# Recognition of a DUF427 protein by a helical minibinder

The target is a DUF427 domain-containing protein from Cuniculiplasma, and its partner is a 72-residue minibinder.

Target sequence: MERTVIDYNKNDHKITVKTIDKHIKIISDGVVIVETDDALMLSEQGHGDTVYIPVRDAKLKYFKESSTKSTCPYKGTADYYSLNINGKEKKDAVWRYIKPSLDFIPIKDYMAFDPNSIERIEL

Starting binder: QSEEELEALEAEFKRLIQQLKEAPANDEEKIAEIKEEFEELALDTMEAYPLSDEFLGFIREAIKILKEKEAQ

Predicted starting complex, target first:
Amino acid sequence: MERTVIDYNKNDHKITVKTIDKHIKIISDGVVIVETDDALMLSEQGHGDTVYIPVRDAKLKYFKESSTKSTCPYKGTADYYSLNINGKEKKDAVWRYIKPSLDFIPIKDYMAFDPNSIERIEL
Amino acid sequence: QSEEELEALEAEFKRLIQQLKEAPANDEEKIAEIKEEFEELALDTMEAYPLSDEFLGFIREAIKILKEKEAQ
């Protein structure tokens, strides 16, 4: 059953996070890099939807740590990862919030993916 | 993870929520202390347990109370 995990609305900026109650595979360059039953979908006003998956379900050998950081005034500081699959790099295609603000604690230990860098299959 | 551990976490969340309700709205330092303790408890809980409706309920209640205090 779909559940709303975060329902944030402050200063006319809306962010909603909901469970995806399906088996999810994330594919990049033809390789399955994530398989999970516990994915979340983040919808942010003015942005496209972004899938979040538990870090523990990612096949980390395809992920390279990056020195890139960014700061979201709502979620906190994001740490980035690049995808590296068969010598092809997608720089900073993945991020996570290691110390999220109170409103976004439920996305701690999840990774988000640039939707232009991956394919997502729901089963 | 025993029922005893879950009951202890529930009691601790309820304790912090009650402390937050009781804190005067103008006592910013006290509110910040309780919020920090709540955040630490929530982060620790999330490492050990899945996202449950009860856990989300505690987070939502804390956020609601903090918003009410900001409006005062």

The site joins two stretches of the target. Leu102, Ile105 and Pro106 form a nonpolar patch bordered by Asp103 and Lys108, while Arg3, Thr4 and Val5 extend the surface near the N terminus. The binder covers it with helices 2 and 3 and the loop between them. Every structure and binding outcome here is a prediction, with no measurement behind it. Each design is made from the running best, initially the starting binder.

## 1. Glu70→Lys

Binder Glu70, late in helix 3, makes no lasting contact with the target. The model suggests that lysine leaves affinity about where it was. The new positive charge lies near target Lys10, apparently at little cost in this peripheral position. The substitution is not kept.

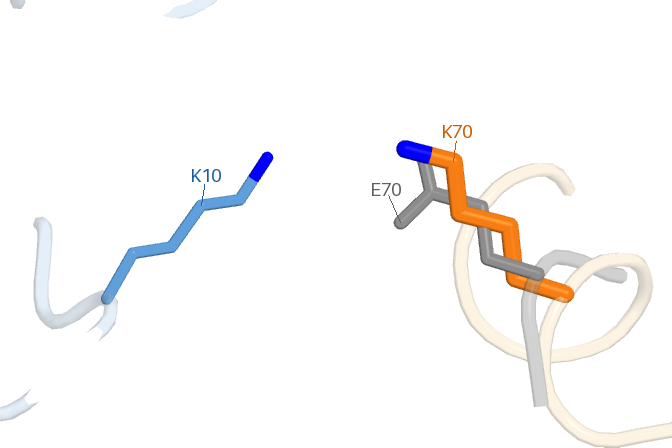
Glu70→Lys beside target Lys10, with the old side chain in gray, the new one in orange and the target in blue. These views use one predicted model apiece and draw its polar contacts as dashes; the discussion ignores those that don't recur across predictions.

## 2. Glu39→Leu

Binder Glu39, in helix 2, rests against target Leu102 and Ile105. With leucine here, the binder is predicted to bind less readily. No reliable bound structure emerges to show why, but nonpolar neighbors evidently do not guarantee a preference for leucine. Glu39 stays.

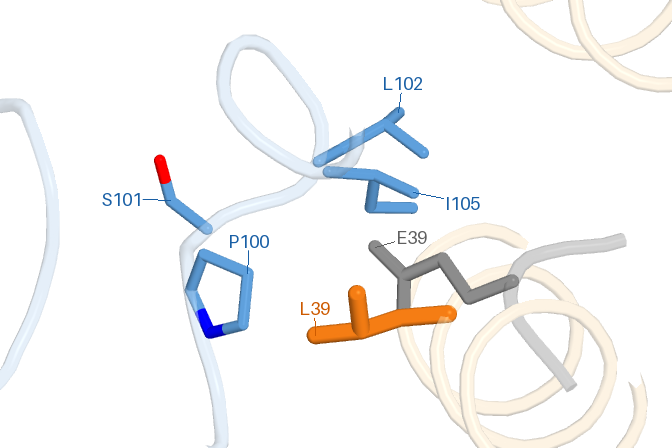
Glu39→Leu with target Pro100, Ser101, Leu102 and Ile105.

## 3. Leu43→Arg

Binder Leu43, a turn further along, touches target Ile105 and Lys108. The thing to know about this substitution is that it strengthens the predicted interaction. Arginine keeps those contacts, reaches target Lys99 and Pro100, and hydrogen-bonds to the Pro100 backbone. Binder Glu39 also gains a hydrogen bond to the backbone of target Leu102. These gains probably outweigh repulsion from Lys99. This design becomes the running best.

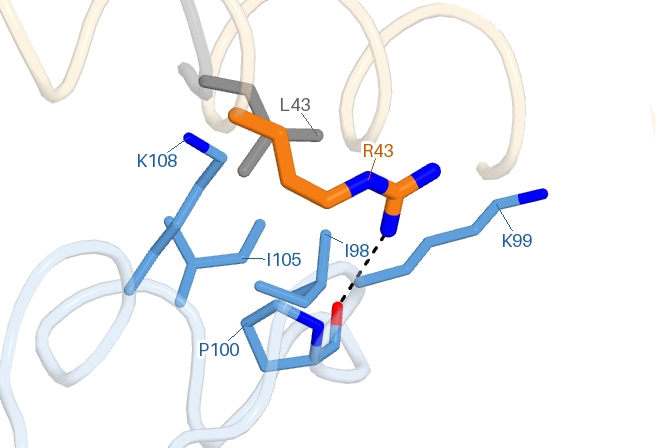
Leu43→Arg with target Lys99, Pro100, Ile105 and Lys108.

## 4. Glu47→Leu

Binder Glu47, in helix 2, forms a salt bridge with target Lys108. Its backbone hydrogen-bonds to target Asp109, whose negative charge lies close to its own. The model suggests that leucine raises affinity. Leu47 lies against Lys108, the binder's Arg43 backbone bonds to that lysine, and binder Tyr49 meets target Asp38 and Pro54. Relief of repulsion and added packing may repay the lost salt bridge. The running best now carries Leu43→Arg/Glu47→Leu.

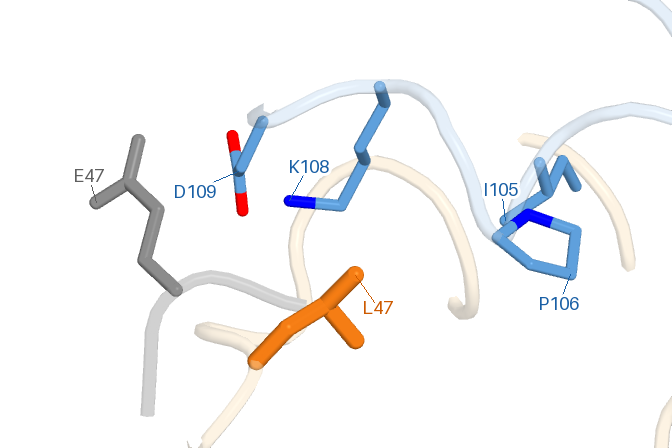
Glu47→Leu with target Ile105, Pro106, Lys108 and Asp109.

## 5. Lys35→Val

Binder Lys35, in helix 2, leans on target Leu102. Given valine, the binder is expected to bind less readily. Val35 has no persistent target contact, which suggests that lysine's long hydrocarbon stem supplies a reach that valine lacks. Lys35 is retained.

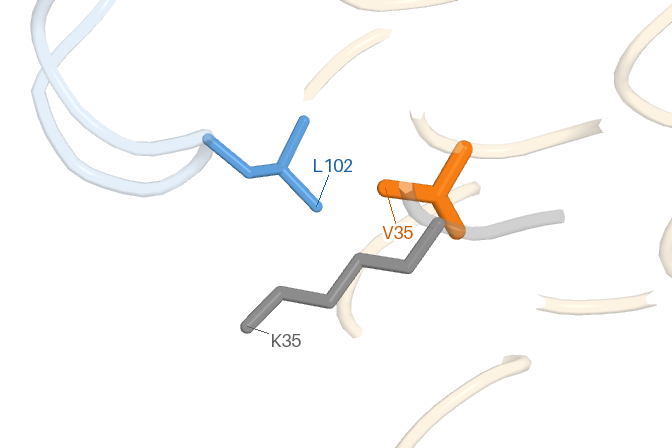
Lys35→Val with target Leu102.

## 6. Phe38→Ile

Binder Phe38, also in helix 2, meets the same target leucine. The point to note about isoleucine is that it weakens the computed interaction. It only grazes Leu102, so the ring's size and shape probably matter beyond being nonpolar. Phe38 stays.

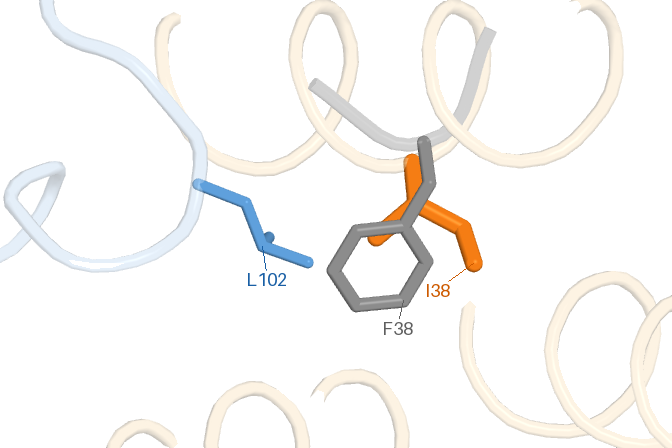
Phe38→Ile with target Leu102.

## 7. Leu47→Lys

Binder Leu47 lies against target Lys108. The model suggests that lysine leaves affinity lower than before. Its backbone hydrogen-bonds to target Asp109, but Lys108 loses both this packing partner and its bond to the binder's Arg43 backbone. Since leucine outperforms both glutamate and lysine, an uncharged side chain seems to suit the position, and Leu47 remains.

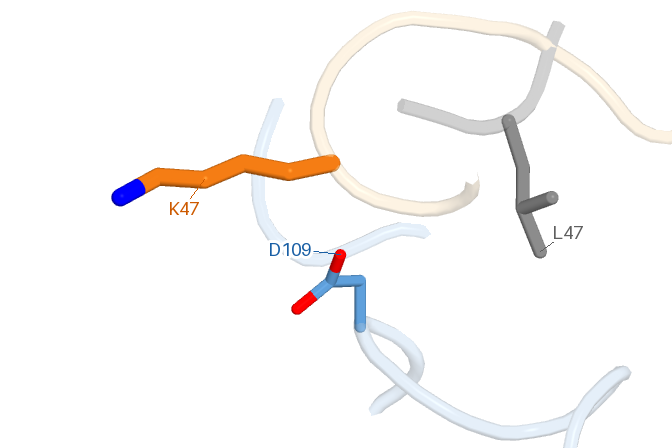
Leu47→Lys with target Asp109, the old binder superimposed on the new pose.

## 8. Pro50→Leu/Ile63→Ala

Binder Pro50, in the loop, brushes target Arg3 and Asp38, while Ile63 in helix 3 sits against target Leu102 and Asp103. With both replaced, the binder is predicted to bind far less readily, and it cannot be placed with confidence. Loss of isoleucine's bulk is a plausible cause, although neither substitution is tested alone. Both are discarded.

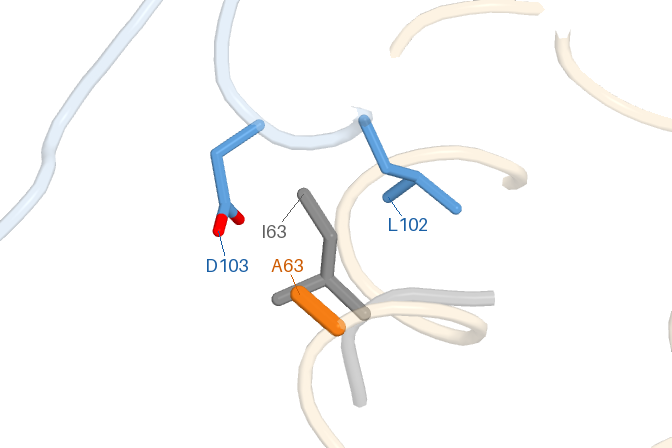
Ile63→Ala with target Leu102 and Asp103.

## 9. Lys35→Val/Arg60→Trp

Binder Lys35 touches target Leu102, and Arg60 in helix 3 hydrogen-bonds to the backbone of target Thr4. The thing to know about this pair is that it greatly weakens the modelled interaction. Val35 again loses contact, and Trp60 settles against target Val5 without the hydrogen bond. Lys35→Val alone costs less, so replacing arginine probably adds a penalty of its own. Neither is kept.

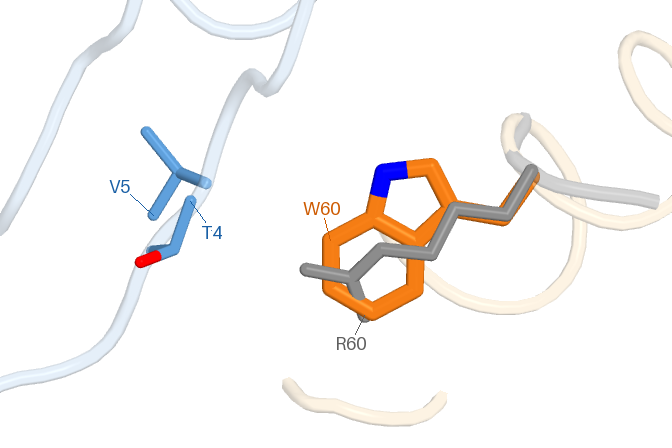
Arg60→Trp with target Thr4 and Val5.

## 10. Leu56→Ala

Binder Leu56, in helix 3, spans target Val5 and Pro106. The model suggests that alanine leaves affinity far lower, and it finds no dependable binding arrangement. A methyl group is presumably too small to bridge the two stretches of the site. Leu56 stays.

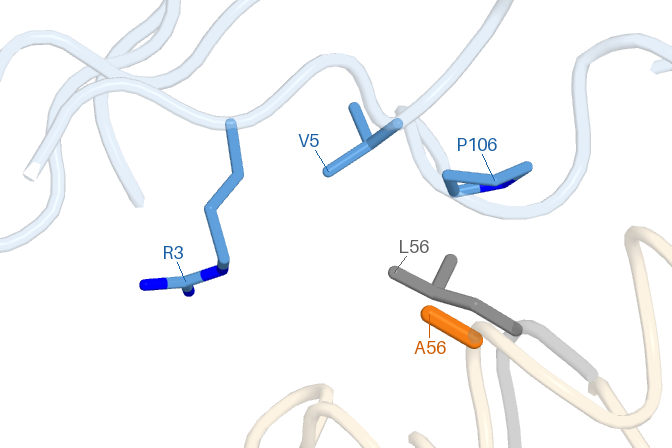
Leu56→Ala with target Arg3, Val5 and Pro106.

## 11. Leu66→Trp

Binder Leu66, in helix 3, only just reaches target Leu102. Carrying tryptophan, the binder is expected to bind much less readily. The ring finds no stable target contact, binder Arg43 leaves target Ile105, and binder Tyr49 loses target Asp109 and Tyr110. The extra bulk may disturb how the helices sit. The running best is unchanged.

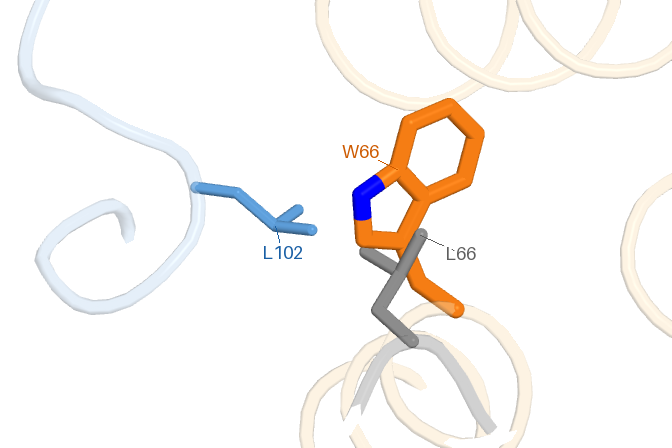
Leu66→Trp with target Leu102.

## 12. Ile59→His

In the running best, Ile59 of helix 3 contacts target Leu102. What matters about histidine is that it weakens the predicted interaction. It hydrogen-bonds to the Leu102 backbone and touches target Asp103 and Pro106, but binder Arg43 loses its hold on target Ile105 and Lys108. The new bond may not repay those losses and the burial of a polar ring. Ile59 is retained.

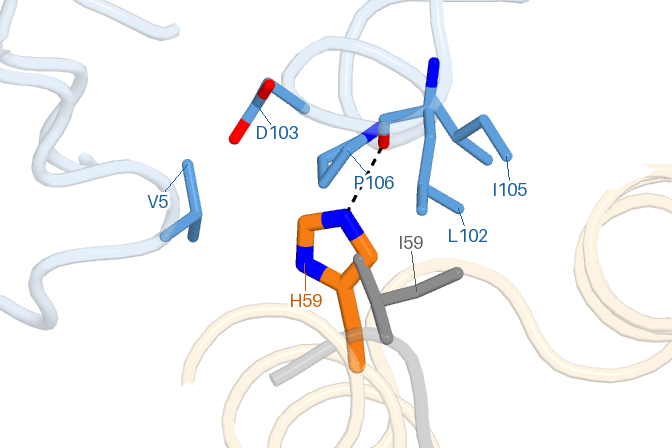
Ile59→His with target Val5, Leu102, Asp103, Ile105 and Pro106.

## 13. Thr45→Asp

Binder Thr45, in helix 2, hydrogen-bonds through its backbone to target Lys108. The model suggests that aspartate lowers affinity sharply. Asp45 has no lasting target contact, binder Glu39 and Arg43 both leave target Ile105, and the bond to target Pro100 disappears. Aspartate is a poor helix former and may unsettle this segment. Thr45 stays.

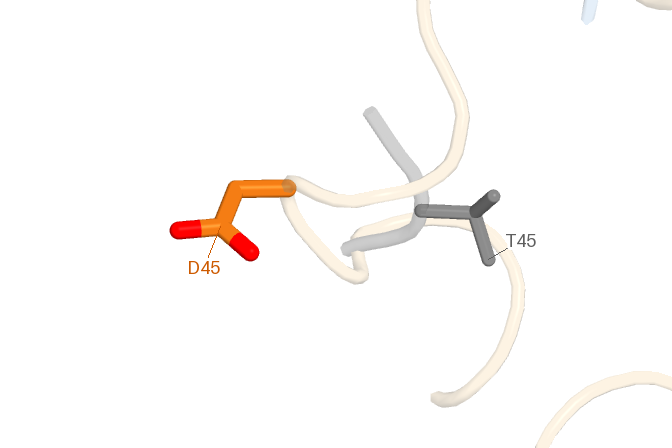
Thr45→Asp, with the old binder superimposed on the new pose and no target residue near enough to draw.

## 14. Arg43→Asp/Ile59→Met

Binder Arg43 touches target Lys99 and Ile105 and hydrogen-bonds with Pro100 and Lys108; binder Ile59 meets target Leu102. So altered, the binder is predicted to bind less readily. Asp43 forms a salt bridge with target Lys108 but approaches the like-charged Asp109, and Met59 merely skims target Pro106. The binder shifts, taking its Phe38 and Glu39 off target Leu102. That may explain the loss, which cannot be assigned to either substitution alone. Neither is carried forward.

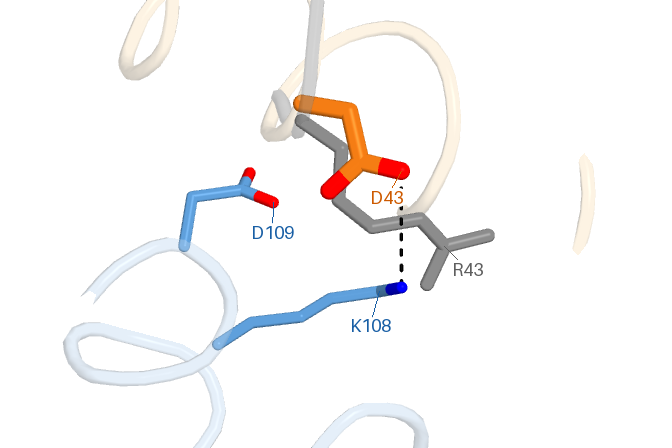
Arg43→Asp with target Lys108 and Asp109, the old binder superimposed on the new pose.

## 15. Glu39→Arg/Ala42→Leu

Binder Glu39 hydrogen-bonds to the backbone of target Leu102 and touches both Leu102 and Ile105. Binder Ala42, also in helix 2, fits against Ile105. The thing to know about this pair is that it severely weakens the computed interaction. No trustworthy complex results. Charge reversal and crowding are both possible causes, and the pair is dropped.

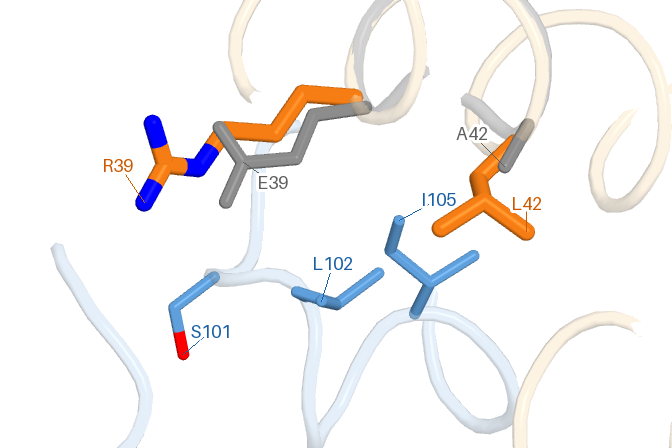
Glu39→Arg/Ala42→Leu with target Ser101, Leu102 and Ile105, the variant superimposed on the earlier design's pose.

## 16. Leu51→Thr

Binder Leu51, in the loop, covers target Val5 and Pro106, and its backbone hydrogen-bonds to target Arg3. The model suggests that threonine leaves affinity much lower, with the binder's placement uncertain. A short, polar side chain is probably poor cover for this nonpolar surface. Leu51 stays.

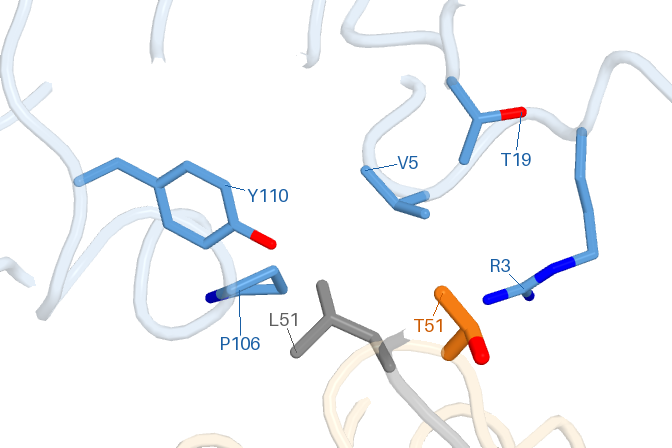
Leu51→Thr with target Arg3, Val5, Pro106 and Tyr110.

## 17. Pro50→His

Binder Pro50 makes only glancing contact with target Arg3 and Asp38. With histidine, the binder is expected to bind about as before. His50 has no settled target partner. Binder Tyr49 loses contacts, while Met46, Leu47 and Leu51 gain them with target Tyr110, Asp109 and Leu40, respectively. These changes may roughly cancel, and the running best stands.

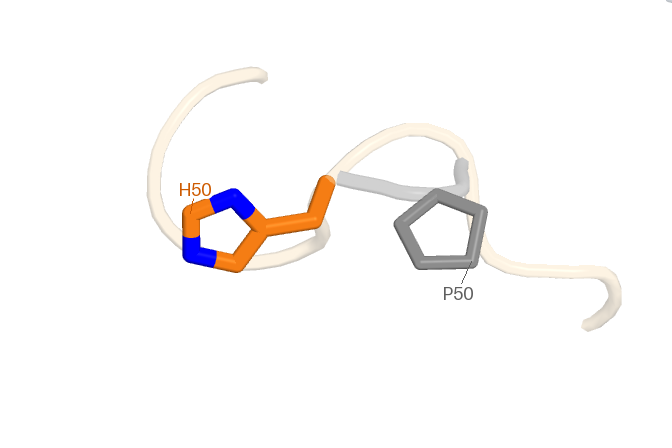
Pro50→His, with the old binder superimposed on the new pose and no target residue near enough to draw.

## 18. Arg43→Tyr/Pro50→Gly

Binder Arg43 engages target Lys99, Pro100, Ile105 and Lys108, whereas binder Pro50 scarcely meets target Arg3 and Asp38. The point to note about this pair is that it strengthens the predicted interaction. Tyr43 lies against arginine's former partners and hydrogen-bonds to the backbones of Lys99 and Pro100. Binder Glu40 gains a salt bridge with target Lys99, and Gly50 makes no steady contact.

Tyrosine may offer reach and hydrogen bonding without a positive charge between the lysines, and glycine may let the loop adjust, but their contributions are not separated. This design becomes the running best.

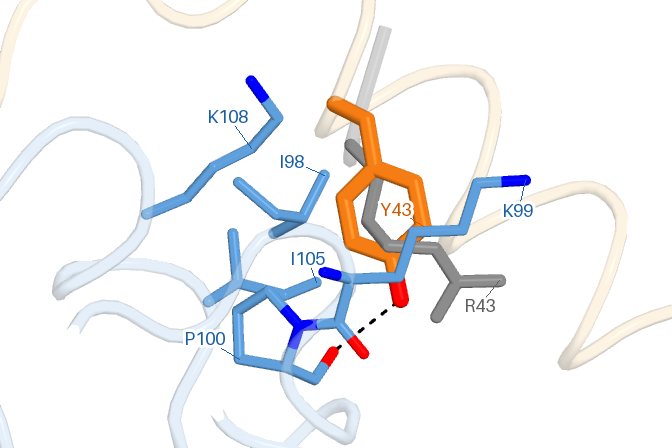
Arg43→Tyr with target Lys99, Pro100, Ile105 and Lys108.

## 19. Lys30→Arg/Leu41→Ala

Binder Lys30 and Leu41, both in helix 2, have no persistent target contacts. The model suggests that the pair leaves affinity far lower than before. Neither new residue engages the target, so the contacts offer no explanation, although Leu41 might support the binder's own fold. Neither substitution is kept.

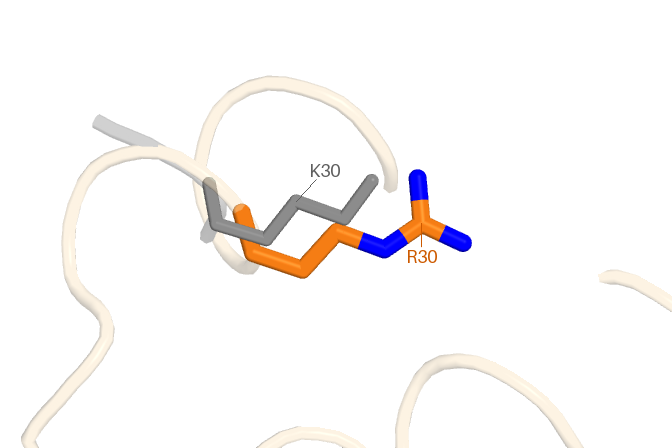
Lys30→Arg, with no target residue near enough to draw.

## The final design and the site's preferences

The best overall is design 18, which differs from the start by Leu43→Tyr/Glu47→Leu/Pro50→Gly. It is predicted to bind far better than the starting binder, and its interface is modelled with confidence.

Final binder: QSEEELEALEAEFKRLIQQLKEAPANDEEKIAEIKEEFEELAYDTMLAYGLSDEFLGFIREAIKILKEKEAQ

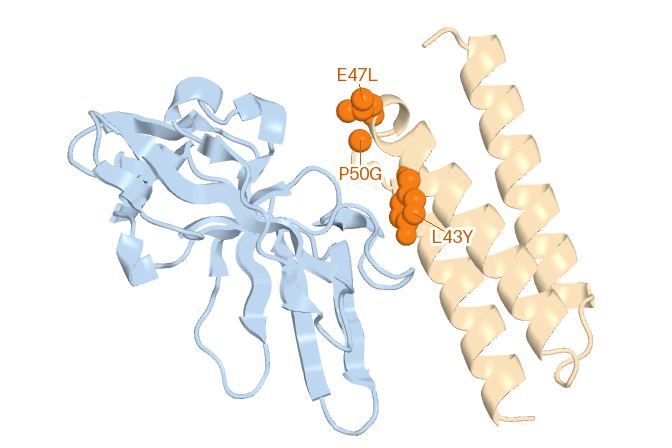
The final complex, with the target in pale blue, the binder in pale orange and the side chains that differ from the start as orange spheres.

The predictions favor a binder that closely covers the target's nonpolar residues. Target Leu102 is enclosed by the long stems of binder Lys35 and Glu39, the ring of Phe38 and the branched Ile63. Target Ile105 meets the binder's small Ala42 and larger Phe55 and Ile59. Binder Leu51 and Leu56 cover target Pro106, with Leu56 also reaching Val5, and both appear to need their nonpolar bulk.

Around this center, the favored polar contacts are largely to the target backbone: from binder Glu39 to Leu102, from Arg60 to Thr4, and from a long hydrogen-bond donor at position 43, tyrosine in the best design, to Pro100. The binder's acidic Glu40 and Asp53 pair with target Lys99 and Arg3. Binder position 47 does better with leucine than with either charge tried, although it is not a steady contact in the final complex, and positions 50 and 70 tolerate some change.

The predictions argue against shortening the side chains that cover the patch, replacing Glu39 with leucine, or placing histidine at binder position 59, tryptophan at 66 or aspartate at 45. They also caution against assuming that helix residues are free to change because they do not touch the target.